Scientist: An exposed methionine, flanked by leucines and a tyrosine, marks this largely helical site on the RGS domain of mouse G protein-coupled receptor kinase 3.

The target sequence is: TFDKIFNQKIGFLLFKDFCLNEIGEAVPQVKFYEEIKEYEKLDNEEDRLRRSRQMYDAYIMRELLSSTHQFSKQAVEHVQSHLSKKQVTATLFQPYIEEICESLRGDIFQKFMESDKFTRFC

The starting nanobody, our first parent sequence, is: QLQLVESGGGLVQAGGSLRLSCTASGSFSLIGWFRQGPGKEREFVASILFALDRRYYADSVKGRFTISRDNAKNTLYLQMNSLKSEDTAVYYCAAIGTSDPVLKISHWGKGTRVTVSS

Predicted structure:
């Protein structure tokens, strides 16, 4: 059910609103996920390079400088390596998509399914 | 073993300048400066990410502080200009080691005190 809800635009938007406005949890993860999906739609290397650098600064570097750390060394090093070589494909952030979904599939998604927001929609 | 030694702290008048140094032994992927003012939590000041050769600054210090390095001496510098009383703090050099199993800042110096008088 996670995959069905998360892959539908309305389901994702309700989940995002729940995280941002009702529990205040997973806000960077949900925002980063959304921005990765928009990044994947870019159709030229110049835009991808510019956008990927902005996203790295806003989401990845911010986490490295914080007291909390949720993403694997492998995911961070994948993106850093490709950025340093300017190898910016549409799938650059795929390791982060995988880790964000795994993180959200558990406790936070369970809380969402128990919420009034999910119950009223379904 | 990564070791970080700060120097250059002292007393300075508001509007003045100081240059802090951090000499590192070992190899790091990210190194930077944090500070802790009286009664405050430790906060980020500036850092260099070596893989991308990018510099990062807290909003409160942009335009006034400049981070730089001397690779030959394995030394990080923080040039602090236009100092304000709110810049009074203990300044720490901190880093993520290249061989660390987790990418989070875990190597800290002992700190150097900066006092800005009005």
């Amino acid at each position: 059910t996670f995959d069905k809800i998360f892959n539908q635009k309305i389901g994702f938007l309700l989940f995002k609103d729940f995280c941002l406005n009702e529990i205040g949890e997973a806000v960077p993860q949900v925002k980063f996920y959304e921005e990765i999906k928009e990044y994947e739609k870019l159709d030229n290397e110049e835009d991808r390079l510019r956008r990927s650098r902005q996203m790295y600064d806003a989401y990845i570097m911010r986490e490295l400088l914080s007291s909390t750390h949720q993403f694997s060394k492998q995911a961070v090093e994948h993106v850093q390596s490709h950025l340093s070589k300017k190898q910016v494909t549409a799938t650059l952030f795929q390791p982060y998509i995988e880790e964000i979904c795994e993180s959200l599939r558990g406790d936070i998604f369970q809380k969402f399914m128990e919420s009034d927001k999910f119950t009223r929609f379904c | 073993q990564l070791q970080l030694v700060e120097s250059g702290g002292g007393l300075v008048q508001a509007g003045g300048s100081l240059r802090l140094s951090c000499t590192a032994s070992g190899s790091f992927s990210l190194i930077g400066w944090f500070r802790q003012g009286p009664g405050k939590e430790r906060e980020f000041v500036a850092s260099i990410l070596f893989a991308l050769d990018r510099r990062y600054y807290a909003d409160s210090v942009k335009g006034r502080f400049t981070i730089s390095r001397d690779n030959a001496k394995n030394t990080l510098y923080l040039q602090m200009n236009s100092l304000k009383s709110e810049d009074t703090a203990v300044y720490y050099c901190a880093a993520i080691g290249t061989s660390d199993p987790v990418l989070k800042i875990s190597h800290w110096g002992k700190g150097t005190r900066v006092t800005v008088s009005s």

Colleague: However plausible, these structures and outcomes are computed, not measured.

Scientist: Binder Lys104 rests against target His69. What would you expect from Lys104Tyr?

Colleague: Expect much weaker binding. No reliable pose emerges, and that contact alone doesn't explain so large a loss.

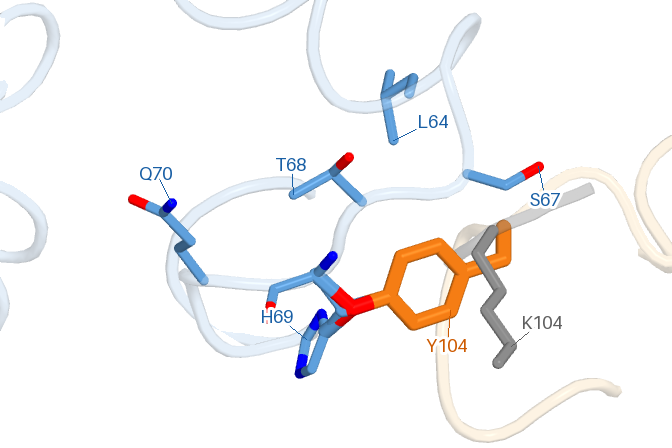
Lys104Tyr near target His69, with the old side chain gray, the new orange and target residues blue. Each close-up shows one of several predicted models, with close polar atoms joined by dashes; the text counts only contacts that most of the models share.

Scientist: Binder Leu30 touches target Met61 and Leu65. Is Leu30Asp beneficial, detrimental or neutral?

Colleague: Strongly detrimental, in the prediction. The placement becomes uncertain, probably because a carboxylate is costly to bury against hydrophobic side chains.

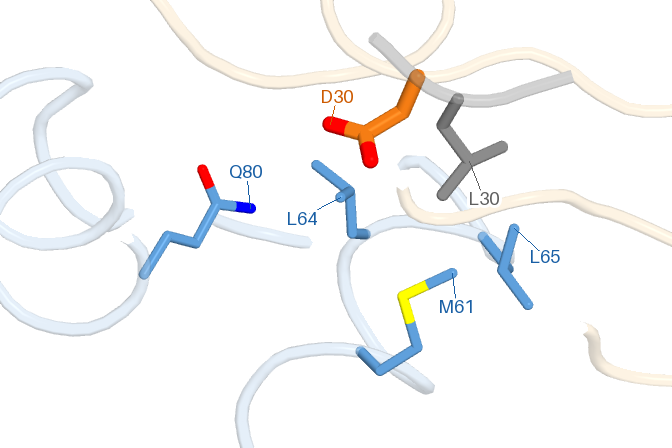
Leu30Asp near target Met61, Leu64 and Leu65.

Scientist: Binder Tyr56 hydrogen-bonds to target Asp57 and lies against it and Met61. How is binding after Tyr56His?

Colleague: Predicted to be far weaker, with no dependable pose. The smaller, more polar histidine may not supply both contacts.

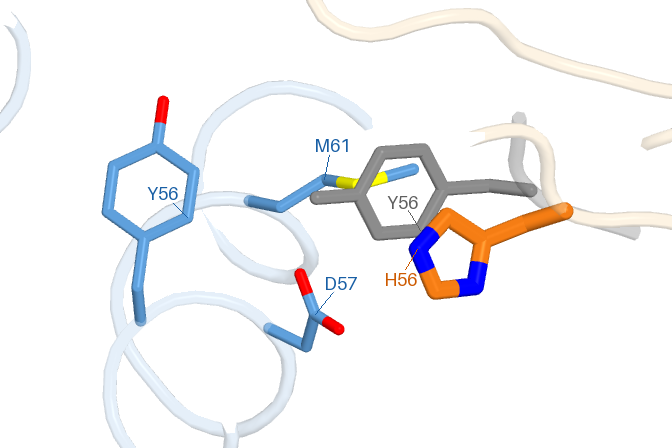
Binder Tyr56His near target Asp57 and Met61.

Scientist: Binder Leu103 touches target Lys73 and Val76, with a backbone hydrogen bond to His69. True or false: Leu103Pro changes little.

Colleague: False; predicted binding improves, and this becomes the parent sequence. Proline loses that bond but nestles among target Leu64, Ser72, Lys73 and Val76. Binder Ile96 reaches target Leu64, and binder Thr98 gains a backbone hydrogen bond to target Lys73. The rigid ring may steady the loop.

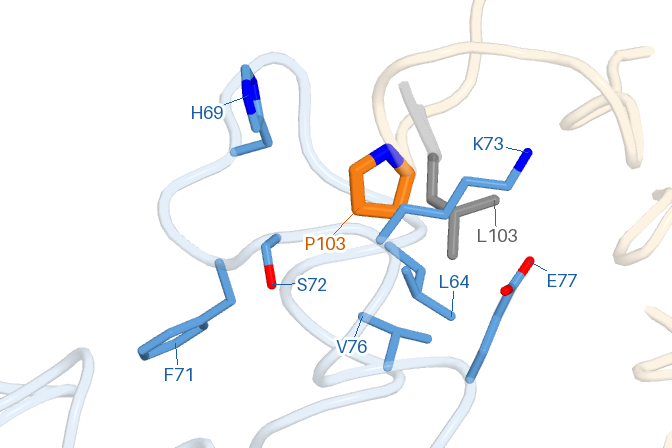
Leu103Pro near target Leu64, Lys73 and Val76.

Scientist: Binder Ala51 only grazes target Gln80 and Ser84. What would you expect from Ala51Ile?

Colleague: Expect stronger binding, so it carries forward. Isoleucine sits against both residues, probably filling a gap, although binder Leu30 loses contact with target Leu64 and Leu65.

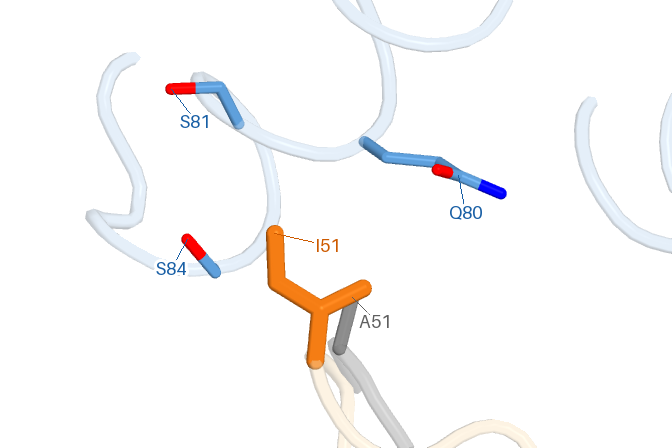
Ala51Ile near target Gln80 and Ser84.

Scientist: Binder Leu52 meets target Tyr56, Leu83 and Ser84. Which label fits Leu52Tyr?

Colleague: Strongly detrimental, as modelled. Tyrosine instead touches target Arg53 and hydrogen-bonds to Asp57. Binder Leu30 regains its leucine contacts, while binder Pro103 loses target Leu64. The ring probably cannot fit where leucine sits.

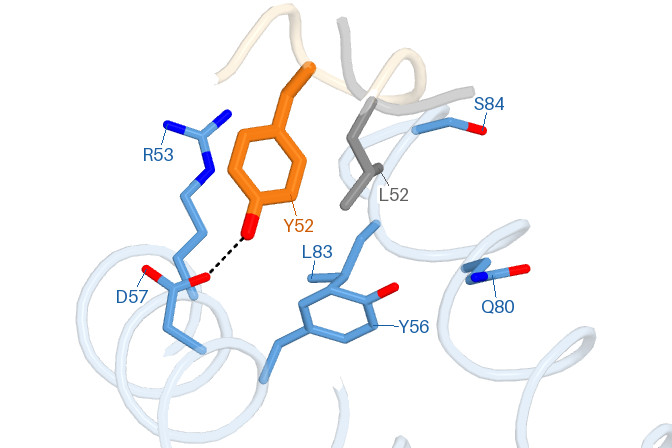
Leu52Tyr near target Arg53, Asp57 and Leu83.

Scientist: Binder Ser47 brushes target Leu65, binder Tyr56 engages target Asp57 and Met61, and binder Asp100 has a backbone hydrogen bond to target Lys73. How is binding after Ser47Met/Tyr56Val/Asp100Tyr?

Colleague: Predicted to be much poorer, without a trustworthy pose. Losing the ring at 56 is a plausible cause, but these substitutions aren't separated.

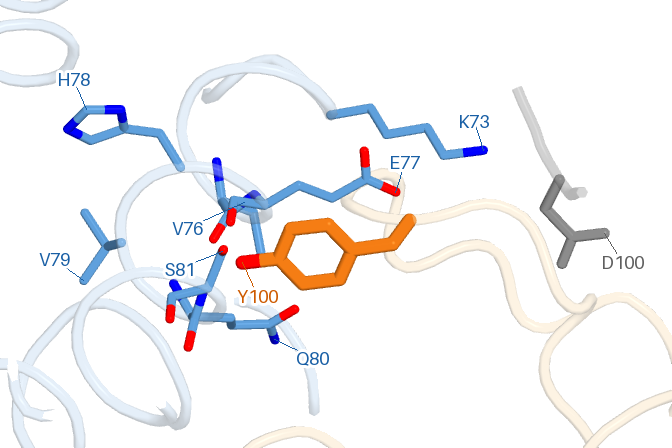
Asp100Tyr laid onto the earlier design's pose, near target Lys73 and Glu77.

Scientist: Binder Ile105 leans on target Leu65. True or false: Ile105Phe changes little.

Colleague: True, in the prediction, so the parent sequence stays. Phenylalanine keeps that contact, while target Leu64 trades binder Ile96 for Leu30, perhaps an even exchange.

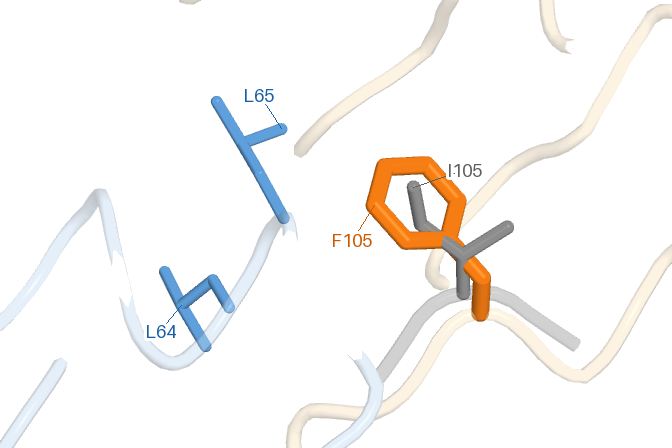
Ile105Phe near target Leu64 and Leu65.

Scientist: Binder Pro103 now touches target Leu64, His69, Ser72, Lys73 and Val76. What would you expect from Pro103Phe?

Colleague: Expect weaker binding. Phenylalanine keeps target Leu64 and Val76 and reaches Gln80, but leaves the rest. Binder Leu49 loses target Met61, and binder Val102 loses target His69, suggesting that the bulk shifts the interface.

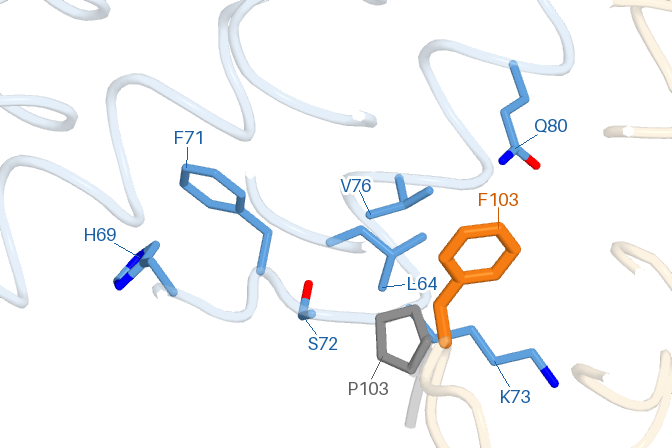
Pro103Phe near target Leu64, Val76 and Gln80.

Scientist: Binder Ser99 scarcely reaches target Lys73. Is Ser99Asn beneficial, detrimental or neutral?

Colleague: Neutral, as computed, and it isn't kept. Asparagine also just skims that lysine, so this side chain probably contributes little.

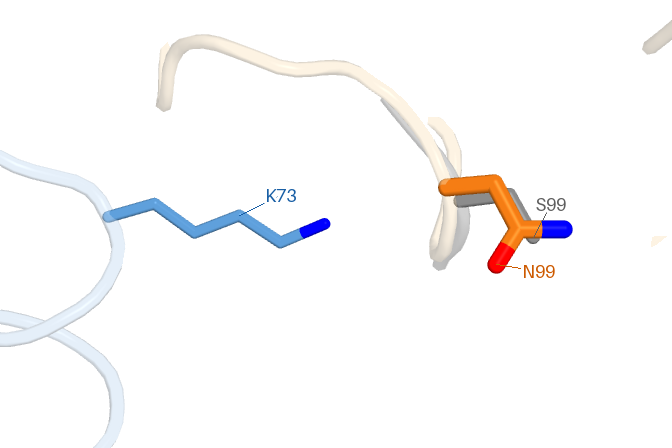
Ser99Asn near target Lys73.

Scientist: Binder Phe50 and Arg55 have no consistent target contact, while Ile105 touches target Leu65. How is binding after Phe50Val/Arg55Thr/Ile105Phe?

Colleague: Predicted to be better, and all three enter the parent sequence. Val50 and Thr55 still lack steady contacts, and Phe105 keeps target Leu65. Target Leu64 again trades binder Ile96 for Leu30, and binder Leu52 loses target Tyr56. Since Ile105Phe alone is neutral, the gain seems to need at least one other substitution, but the contacts don't explain it.

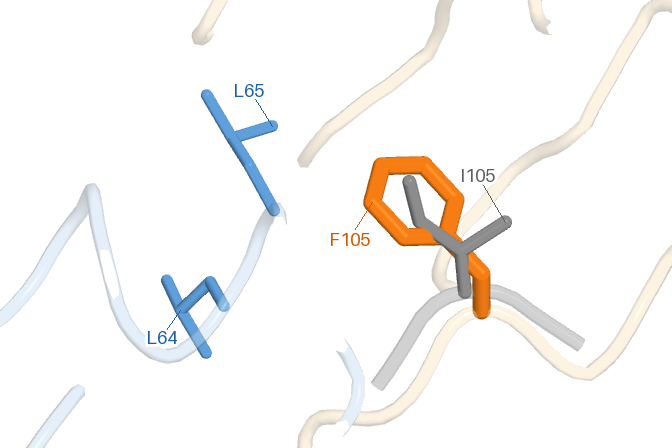
Ile105Phe, from the combined design, near target Leu64 and Leu65.

Scientist: Binder Tyr56 still engages target Asp57 and Met61. True or false: Tyr56Leu changes little.

Colleague: False; predicted binding deteriorates sharply. Leucine merely brushes target Met61 and Leu65, although binder Lys104 regains target His69. Losing both the broad ring and its hydrogen bond is the likely cost.

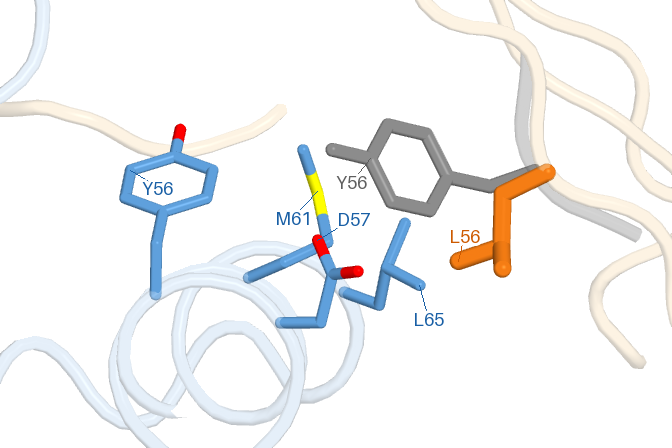
Binder Tyr56Leu near target Asp57, Met61 and Leu65.

Scientist: Binder Pro103 sits between target Leu64, Val76 and the His69 loop. What would you expect from Pro103Glu?

Colleague: Expect far weaker binding. No convincing pose appears, perhaps because glutamate loosens the binder's loop and brings charge into a partly hydrophobic niche.

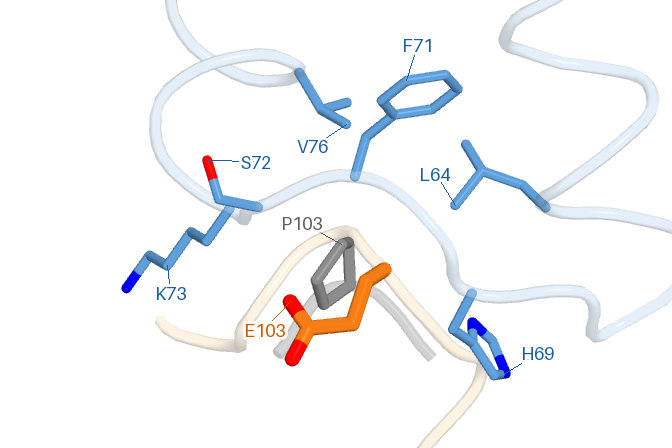
Pro103Glu near target Leu64, His69 and Val76.

Scientist: Which label fits Tyr56Trp, replacing the binder tyrosine that meets target Asp57 and Met61?

Colleague: Neutral, in the prediction, so tyrosine stays. Tryptophan preserves the packing and hydrogen bond and adds the target's own Tyr56, while binder Leu49 reaches target Gln80. A large aromatic hydrogen-bond donor seems to suffice.

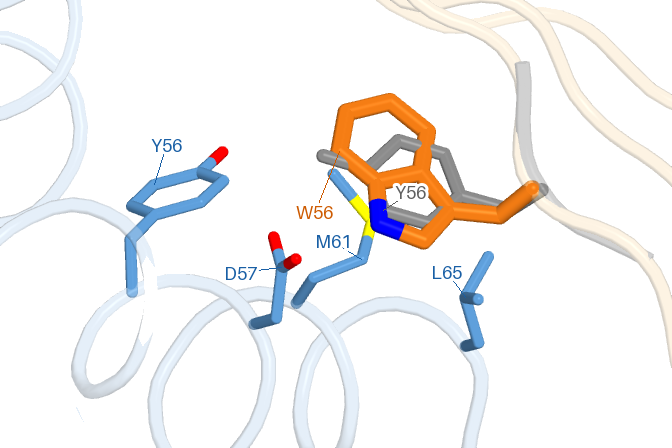
Binder Tyr56Trp near target Tyr56, Asp57 and Met61.

Scientist: Binder Arg54 forms a salt bridge with target Asp57. How is binding after Arg54Gly?

Colleague: Predicted to be about the same, and arginine stays. Glycine only grazes target Arg53, but binder Leu52 picks up target Arg53 and Tyr56, and binder Tyr56 hydrogen-bonds to target Arg53. These contacts may offset the lost bridge.

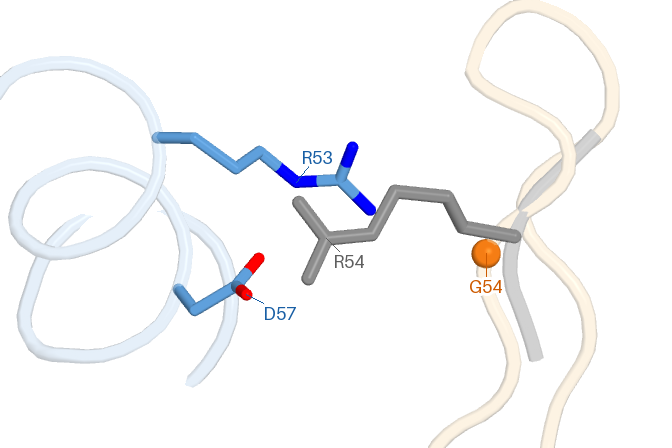
Arg54Gly near target Arg53 and Asp57.

Scientist: Binder Ile51 and Leu52 together cover target Gln80, Leu83 and Ser84, while binder Pro103 fills its niche by target Val76. True or false: Ile51Leu/Leu52Asn/Pro103Gln changes little.

Colleague: False; predicted binding falls steeply, leaving no reliable pose. Making two packing residues polar may be responsible, though no single substitution can be blamed.

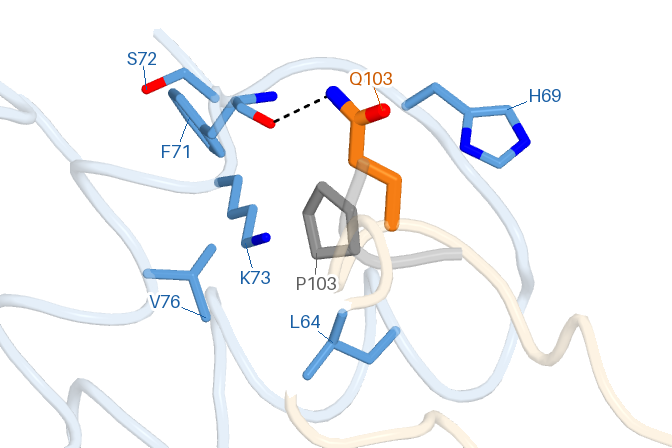
Pro103Gln near target Leu64, Lys73 and Val76.

Scientist: Binder Leu30 now touches target Met61 and Leu64. What would you expect from Leu30Lys?

Colleague: Expect much weaker binding. As with aspartate, the placement is uncertain, suggesting that this hydrophobic patch disfavors either charge.

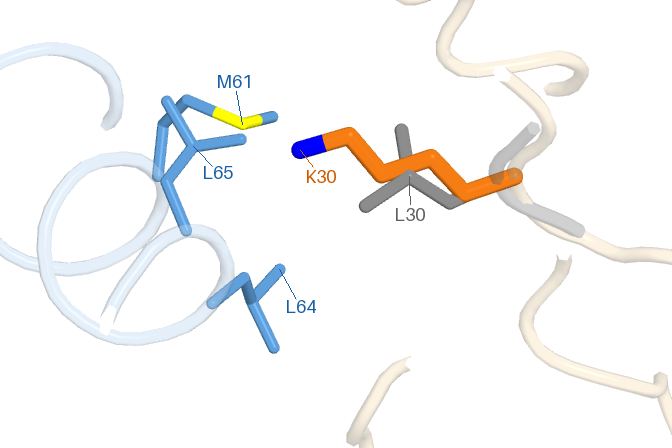
Leu30Lys near target Met61 and Leu64.

Scientist: Which design ranks best overall?

Colleague: The one carrying Phe50Val/Ala51Ile/Arg55Thr/Leu103Pro/Ile105Phe. Its predicted binding is far better than the start's, with moderate confidence in the modelled interface.

Its sequence is: QLQLVESGGGLVQAGGSLRLSCTASGSFSLIGWFRQGPGKEREFVASILVILDRTYYADSVKGRFTISRDNAKNTLYLQMNSLKSEDTAVYYCAAIGTSDPVPKFSHWGKGTRVTVSS

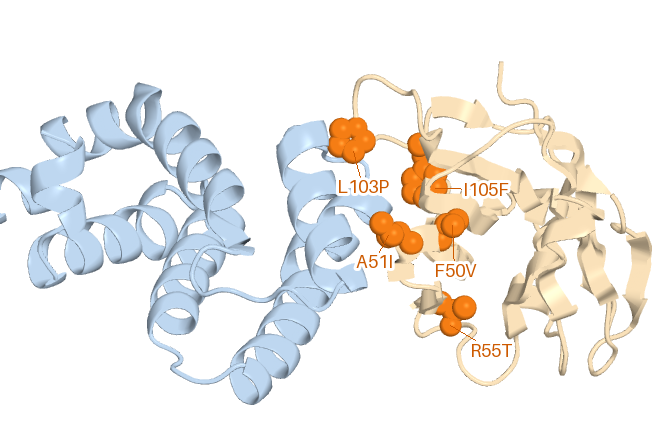
The final complex, target pale blue and binder pale orange, with side chains that differ from the start as orange spheres.

Scientist: What does this target want from a binder?

Colleague: The predictions favor hydrophobic cover over target Met61, Leu64 and Leu65, supplied by binder Leu30 alongside Phe44, Leu49 and Phe105. At binder position 56 they favor tyrosine or tryptophan, which can lie on target Met61 while donating a hydrogen bond to Asp57. Aliphatic binder residues Ile51 and Leu52 suit the target helix around Ser84, and compact, rigid Pro103 suits the niche beside target Val76.

The salt bridge from binder position 54 appears dispensable, and position 99 accepts serine or asparagine. The predictions disfavor charge at binder position 30, tyrosine at 52 or 104, histidine or leucine at 56, and phenylalanine or glutamate at 103.